# Designing a minibinder for molybdopterin-guanine dinucleotide biosynthesis protein B

The target is molybdopterin-guanine dinucleotide biosynthesis protein B from Robertmurraya.

Target sequence: MAMVKPLLVQVVGFQNSGKTTFVKKLLQVLSKLNVRVATIKHHGHGGKPDIVEKKDSSEHIHSGAFAALVEGEGRLLLQVEKDEWHLQEKIDMLSSMSPDIIVIEGHKEATYQKIVLLRNEADFEALNSLENICAFVCREPLDVNTNVPIWDEDSTLNWLVQYINKKRNDRNCKE

Starting binder: SPNVVDPALLERFKKVVREIERELEKSKKSPKYKDFRDQFYDIRDVARQPIKKNKGLNVRALIRLMEDLLEEIIADQ

This is the structural model for those sequences.
Amino acid sequence: MAMVKPLLVQVVGFQNSGKTTFVKKLLQVLSKLNVRVATIKHHGHGGKPDIVEKKDSSEHIHSGAFAALVEGEGRLLLQVEKDEWHLQEKIDMLSSMSPDIIVIEGHKEATYQKIVLLRNEADFEALNSLENICAFVCREPLDVNTNVPIWDEDSTLNWLVQYINKKRNDRNCKE
Amino acid sequence: SPNVVDPALLERFKKVVREIERELEKSKKSPKYKDFRDQFYDIRDVARQPIKKNKGLNVRALIRLMEDLLEEIIADQ
């Protein structure tokens, strides 16, 4: 049985650039198209991610387990403590569940194809050197010199959905 | 060479980083503290990102982003 690798797409930008809203809208559209989407989000530098405590798994971690898995009614919660997480490890973990696509919110250090959200021209000047930029998103017109499209949010979302759907169909046809 | 960074620009960047660290310490009680801190780290970390060989790191842009953040922090005080 042949395994199809998931498509990887990053959505990056500085804090308050609208990344979370853009990813949320993308997920809503892809779900309606029956695209199986997994996500990775880098929780900034503010410490560990906030979680709503589910006492079973959190109690095991607090008692010394490095990983705890709780499942019920088809919902799985996995909590893992590790000193450092590399992006590839997260991708490999989610890939084992055979998603069509993994959408990565953040991880500017990675070089996967990406959408870059801009608040203003200063963001463009700081981020235009990142690798594999498919498009920039900005609410305001920018007077900058680039061969990469700069679109509004909705135009970029529509383009990205069509791109993802095309790539999914191409990958599935090669099984 | 493509990896030569103007020492004067590097020193300006380090200086504005130290200034923000000092002003953040004064702002720990602000409701905006976590947002300011996250923005600071987000900008700082771009200096360590892999970039295209042909474009290089834009230190002037990073300084401008940091100076704008510094102004917001001070204005909140």
């Amino acid at each position: 049985m042949a395994m199809v690798k998931p498509l990887l797409v990053q959505v990056v930008g500085f804090q308050n650039s609208g990344k979370t809203t853009f990813v949320k809208k993308l997920l809503q559209v892809l779900s309606k198209l029956n695209v199986r989407v997994a996500t990775i989000k880098h929780h900034g530098h503010g410490g560990k991610p906030d979680i709503v405590e589910k006492k079973d798994s959190s109690e095991h971690i607090h008692s010394g387990a490095f990983a705890a898995l709780v499942e019920g009614e088809g919902r799985l919660l996995l909590q893992v403590e590790k000193d450092e997480w590399h992006l590839q490890e997260k991708i490999d973990m989610l890939s084992s569940m055979s998603p069509d696509i993994i959408v990565i919110e953040g991880h500017k250090e990675a070089t996967y194809q990406k959408i870059v959200l801009l608040r203003n021209e200063a963001d463009f000047e700081a981020l235009n050197s990142l690798e594999n930029i498919c498009a920039f998103v900005c609410r305001e017109p920018l007077d900058v010199n680039t061969n990469v499209p700069i679109w509004d949010e909705d135009s970029t979302l529509n383009w990205l959905v069509q791109y993802i759907n095309k790539k999914r169909n191409d990958r599935n046809c090669k099984e | 060479s493509p990896n030569v960074v103007d020492p004067a620009l590097l020193e300006r960047f380090k200086k504005v980083v130290r200034e923000i660290e000092r002003e953040l310490e004064k702002s720990k009680k602000s409701p905006k503290y976590k947002d300011f801190r996250d923005q600071f780290y987000d900008i700082r970390d771009v200096a360590r990102q892999p970039i295209k060989k042909n474009k290089g790191l834009n230190v002037r842009a990073l300084i401008r982003l940091m100076e704008d953040l510094l102004e917001e922090i001070i204005a909140d005080q």

Every structure and every effect on binding described here comes from computation, with no experiment behind it.

## Helix 3 and the target's F14 and A122

True or false: the binder mutations Q39→L and L65→V change binding very little. In the starting binder, our first working design, Q39 rests against the target's Q15, and L65 against its F14 and A122.

Result: False; predicted binding deteriorates. L39 reaches the target's F14 and R119 as well as Q15, but V65 keeps only A122. Valine may be too short to cover F14 from here.

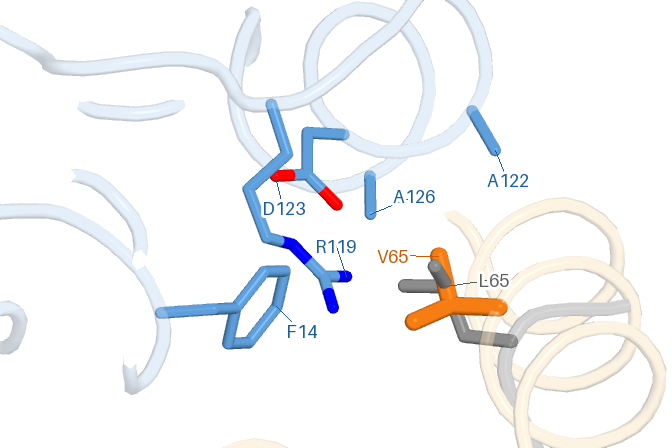
L65→V beside the target's F14, A122 and D123, with the old side chain in gray, the new one in orange and target residues in blue. Each close-up shows one of several predicted models, with close polar atoms joined by dashes; the text follows the consensus of the predictions, so the two can differ.

Were the binder to carry I43→V and R64→W, how would it fare? I43 touches the target's F14, while R64 lies against its A122 and forms a salt bridge with its E125.

Result: Likely worse than the working design. No reliable bound arrangement emerges. Tryptophan cannot replace the salt bridge and valine offers F14 less surface, so either could be responsible.

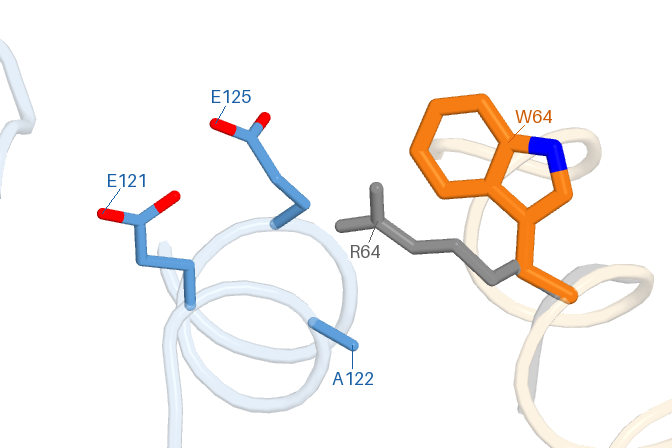
R64→W near the target's E121, A122 and E125.

Will the target be bound less tightly after D45→K and L65→H? D45 only grazes the target's H45, while L65 covers its F14 and A122.

Result: Yes, far less tightly, by prediction. The binder cannot be placed with confidence, which leaves it unclear whether the charge reversal or the polar ring is at fault.

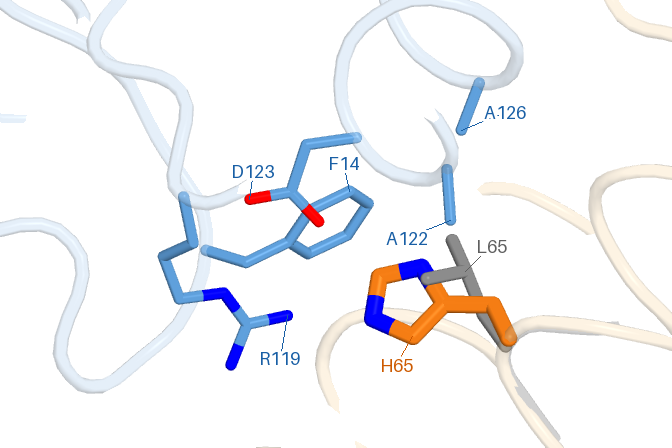
L65→H among the target's F14, R119 and A122.

True or false: D45→A and L65→P, at those same two binder positions, make little difference.

Result: False; computed binding deteriorates sharply, and no dependable complex is found. Proline lacks the backbone hydrogen that a helix needs, so it plausibly distorts helix 3, although the alanine may contribute.

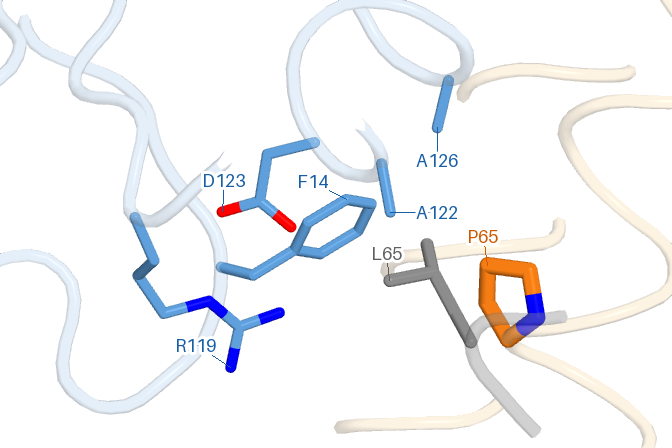
L65→P facing the target's F14, A122 and A126.

## Helix 2 and the target's loops

How would a candidate with Y41→T and K52→Y fare? Y41 leans on the target's H45, and K52 has no lasting contact with the target.

Result: Likely worse than the working design. Y52 finds the target's L130, but T41 lets go of H45, and the binder's R64 loses its salt bridge to the target's E125. The new contact apparently cannot cover those losses.

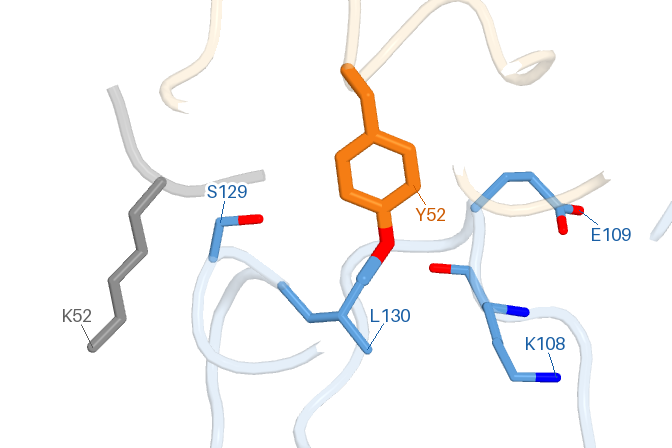
K52→Y near the target's S129 and L130, with the old binder overlaid on the new pose.

Will binding weaken after D42→W and P50→H? D42 touches the target's F14, hydrogen-bonds to the backbone of its Q15 and pairs with its K108. P50 has no regular partner on the target.

Result: Yes, it is predicted to weaken greatly. The binder's placement is uncertain, but a bulky, neutral ring is probably a poor substitute for a small carboxylate serving two polar partners.

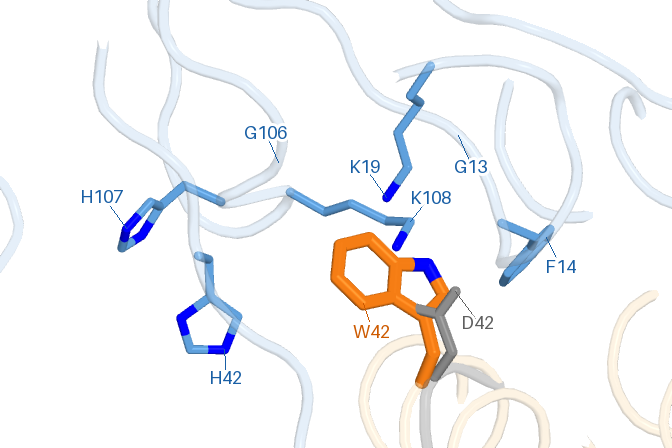
D42→W near the target's G13, F14 and K108, with the variant overlaid on the earlier design's pose.

True or false: D38→N and Q39→I leave binding about where it is. D38 brushes the target's Q15, H45 and G46, and Q39 sits against that same Q15.

Result: False; modelled binding deteriorates, with no trustworthy structure to inspect. One mutation removes a charge and the other an amide, which may suit this polar patch less well.

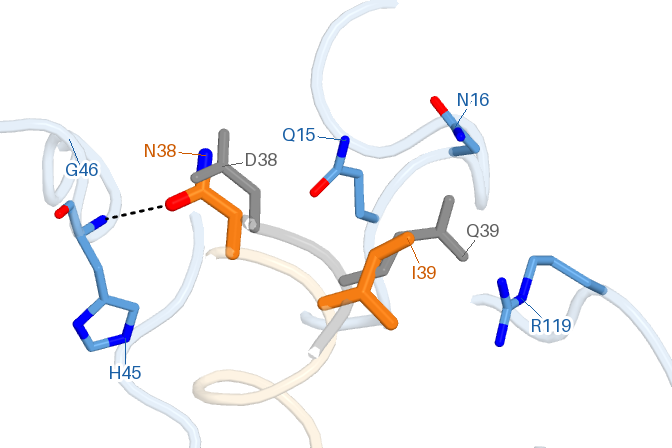
D38→N and Q39→I beside the target's Q15, N16 and H45.

Were the binder to carry Y41→Q and A61→Y, how would it compare? Y41 contacts the target's H45, and A61 nestles against its E125 and A126.

Result: Likely far worse than the working design. The complex is unresolved. Tyrosine may be too large where the helices meet, and this candidate, like the one with T41, also gives up the ring at binder position 41.

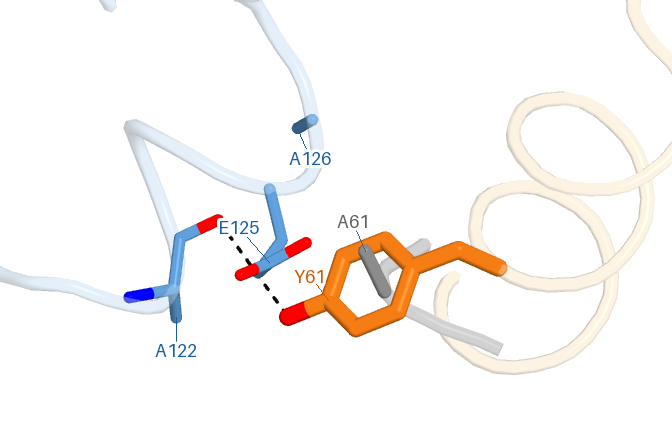
A61→Y beside the target's A122, E125 and A126.

Will the target be held less tightly after D42→I and P50→H? D42 engages the target's F14, Q15 and K108, while P50 makes no steady contact.

Result: Yes, much less tightly in the prediction, again without a convincing pose. Losing the aspartate's polar bonds is a reasonable explanation, but both replacements of D42 come with P50→H, so the blame cannot be separated.

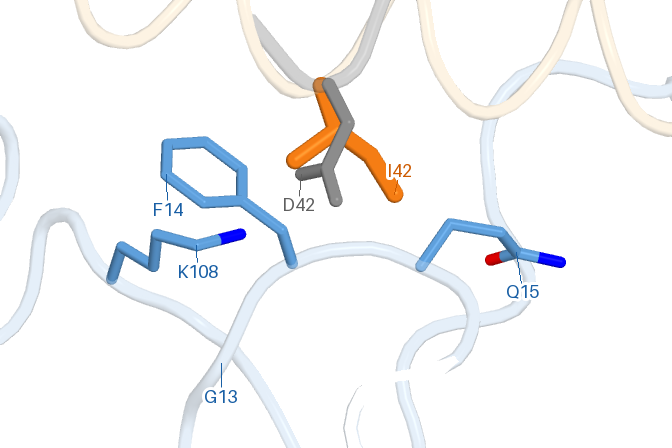
D42→I near the target's F14, Q15 and K108, with the variant overlaid on the earlier design's pose.

## Both helices around the target's F14

True or false: Q49→I and L65→K hardly alter binding. Q49 lies against the target's E109, and L65 against its F14 and A122.

Result: False; predicted binding improves, and both mutations enter the working design. K65 keeps the leucine's contacts and adds a salt bridge to the target's D123, despite the target's positive R119 nearby. I49 touches the target's K108 as well as E109. The binder's V46 also gains K108, while its I43 eases off F14. Lysine plausibly fits because its long carbon stem packs while its tip pairs with an acid, though I49 may share the credit.

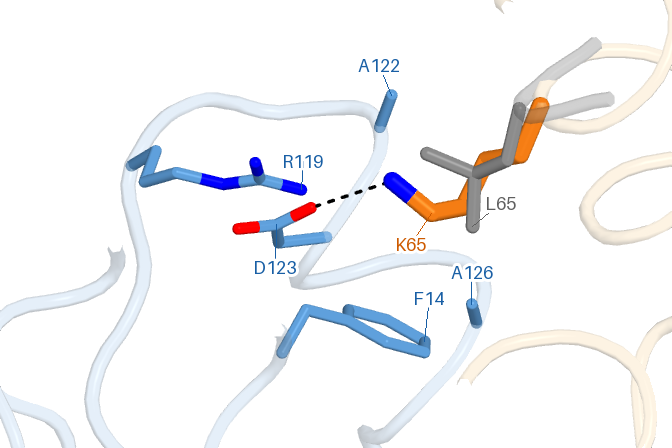
L65→K among the target's F14, R119, A122 and D123.

How would this new working design fare with V46→W and R48→E? V46 touches the target's F14 and K108, and R48 has no persistent contact.

Result: Likely worse, so neither mutation is kept. W46 spreads across the target's V12, G13, F14, K108, L127 and L130. Those gains do not explain the decline; the charge reversal at binder position 48 may play a part.

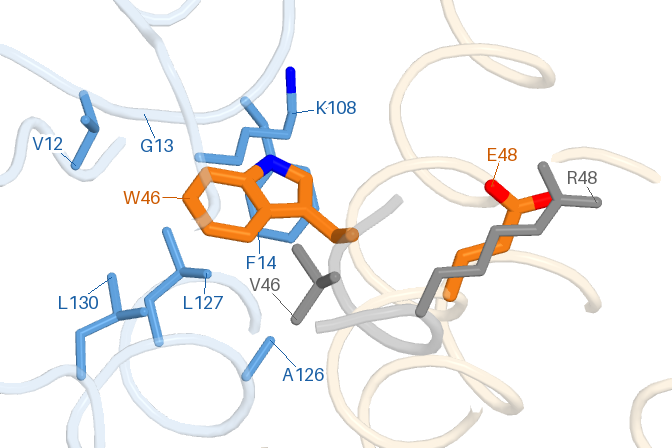
V46→W and R48→E with the target's V12, F14, K108 and L130.

Will binding loosen after I43→F and K65→T? I43 now only skims the target's F14, while K65 contacts its F14, A122 and D123.

Result: Yes, it is expected to loosen a great deal. F43 settles against F14, but T65 scarcely reaches A122 and forms no salt bridge. The binder's D45 also loses a hydrogen bond to the target's H45, and its A61 leaves the target's A126. Short, branched threonine probably cannot do the lysine's job.

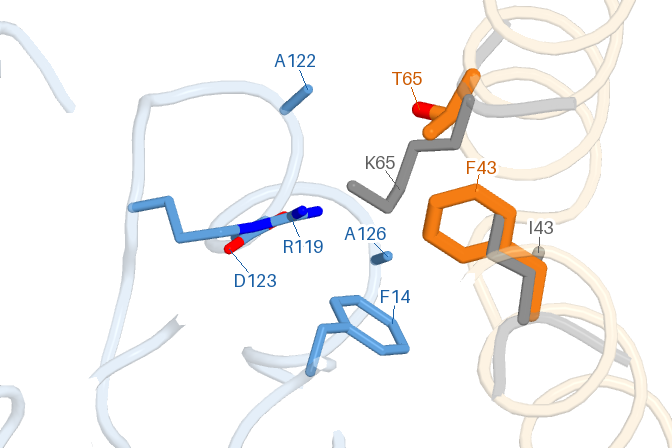
K65→T and I43→F around the target's F14, A122 and D123.

True or false: P7→E with V46→W changes binding very little. P7, in helix 1, makes no regular target contact, and V46 meets the target's F14 and K108.

Result: False; computed binding deteriorates. W46 makes the same broad contacts as before, and the binder's K53 pairs with the target's E109, though its Q39 stops packing against the target's Q15. The contacts offer no clear explanation.

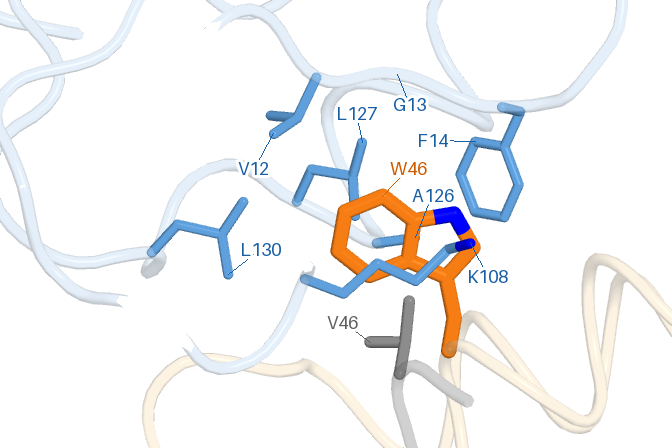
V46→W among the target's V12, F14, L127 and L130.

## Along the target's helix and neighboring loops

Were the binder to carry L62→N and K65→L, how would it do? L62 rests on the target's A126, and K65 combines packing on its F14 and A122 with the bridge to its D123.

Result: Likely far worse than the working design. L65 keeps the packing but not the bridge, N62 hardly reaches A126, and the binder's D45 loses its hydrogen bond to the target's H45. Giving up a charge pair and a hydrophobic contact together may account for the drop.

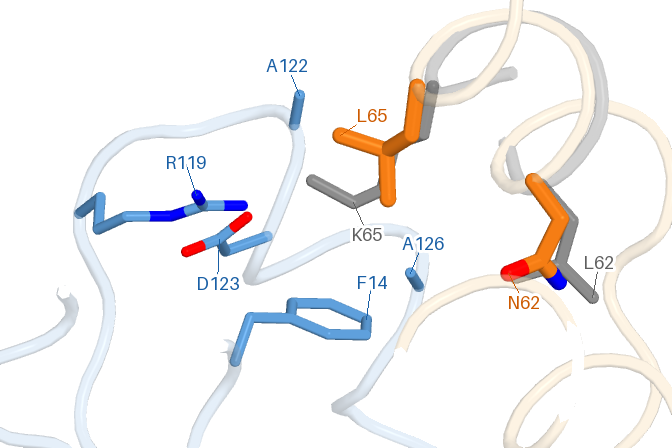
K65→L and L62→N facing the target's F14, D123 and A126.

Will the target be bound less tightly after D35→Y and L62→P? D35 lightly touches the target's Q15 and N16, and L62 sits on its A126.

Result: Yes, far less tightly, according to the model, which yields no reliable complex. Another proline in helix 3 is the natural suspect, but the tyrosine is not tested alone.

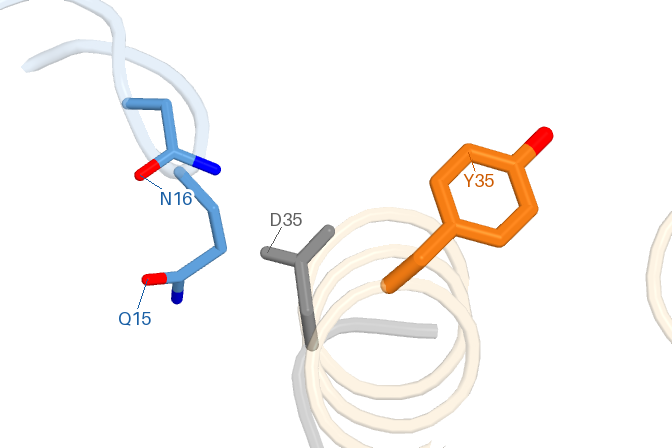
D35→Y beside the target's Q15 and N16.

True or false: Q39→H and L57→Q have little effect. Q39 presses against the target's Q15, and L57 just grazes its A126 and S129.

Result: False; predicted binding deteriorates. H39 retains only a glancing contact with Q15, and Q57 has no stable partner. New polar links, from the binder's K53 to the target's S129 and E131 and from the binder's N58 to the target's N128, seem not to repay the lost packing.

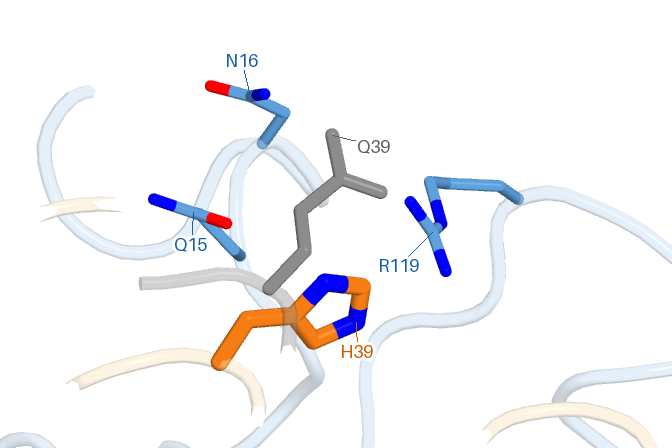
Q39→H near the target's Q15, N16 and R119.

How would a candidate with I49→E and N58→L fare? I49 lies against the target's K108 and E109, and N58 brushes its E125.

Result: Likely far worse than the working design, with no well-defined pose. Glutamate could be repelled by the target's E109, and leucine's side chain cannot hydrogen-bond as asparagine's can.

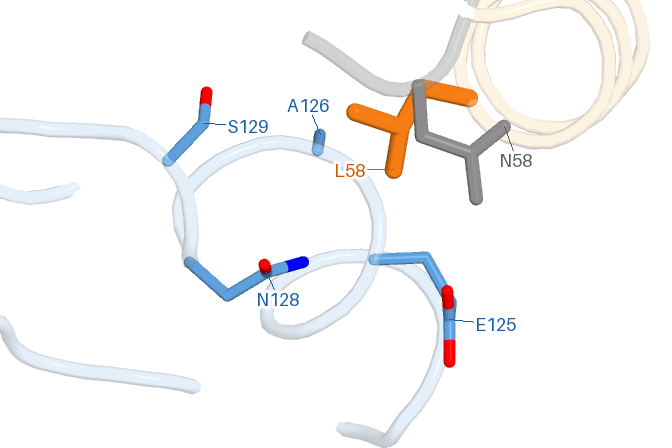
N58→L near the target's E125, A126, N128 and S129.

Will binding weaken after E11→R and V46→W? E11, in helix 1, has no lasting target contact, and V46 touches the target's F14 and K108.

Result: No, it is predicted to be far tighter, and both mutations join the working design. W46 again spans the target's V12, G13, F14, K108, L127 and L130. The binder's D42, D45 and I49 gain packing on the target's Q15, K108 and L130 respectively, while its Q39 loses packing on Q15.

The tryptophan touches the same residues in two losing candidates, so its contacts alone cannot explain the gain. Its partner mutations there make the binder more negative, whereas E11→R makes it more positive. That might suit a site lined with acidic residues, but it remains an inference.

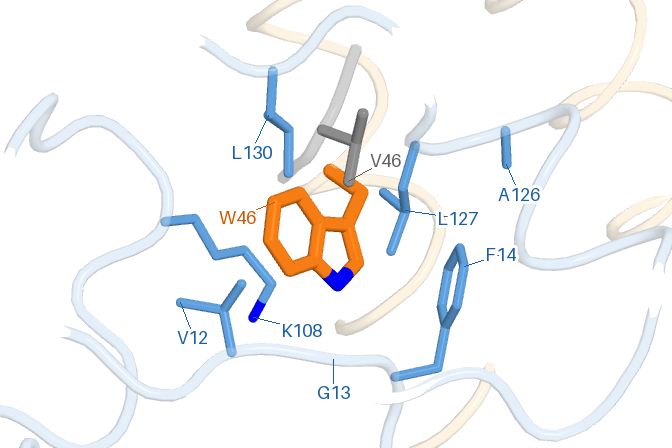
V46→W with the target's V12, F14, K108, L127 and L130.

## The interface as a whole

That last candidate is the best overall. It carries E11→R, V46→W, Q49→I and L65→K, and is predicted to bind far better than the start.

Final binder: SPNVVDPALLRRFKKVVREIERELEKSKKSPKYKDFRDQFYDIRDWARIPIKKNKGLNVRALIRKMEDLLEEIIADQ

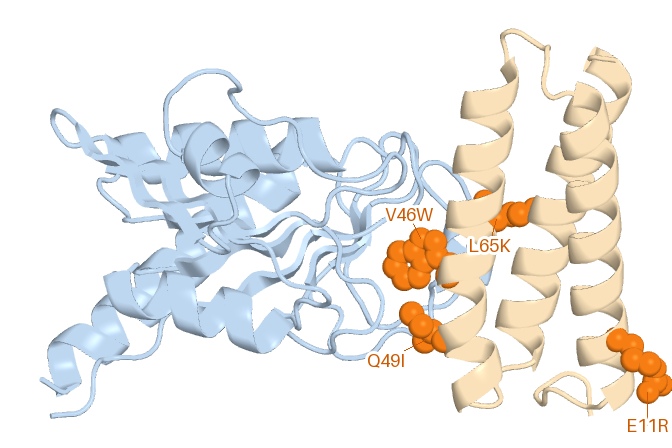
The final complex, with the target in pale blue, the binder in pale orange and the side chains that differ from the start as orange spheres.

The predictions favor a binder that surrounds the target's F14, here with D42, I43, W46, L62 and K65. On helix 2, they favor an acid at 42 for the target's K108, an aromatic at 41 for its H45, and a hydrophobic residue at 49 for its K108, E109 and L130. Tryptophan at 46 covers the most ground, but comes out ahead only alongside R11.

On helix 3, they favor a long, positive side chain at 65 for the target's D123, arginine at 64 for its E125, a small residue at 61, a hydrophobic one at 62, and asparagine at 58 to hydrogen-bond with the target's E125, A126, N128 and S129.

They argue against proline in helix 3, short side chains at 65, bulk at 61, replacing the binder's D42 or Q39, and possibly added negative charge. Because every candidate changes two residues at once, each of these preferences is provisional.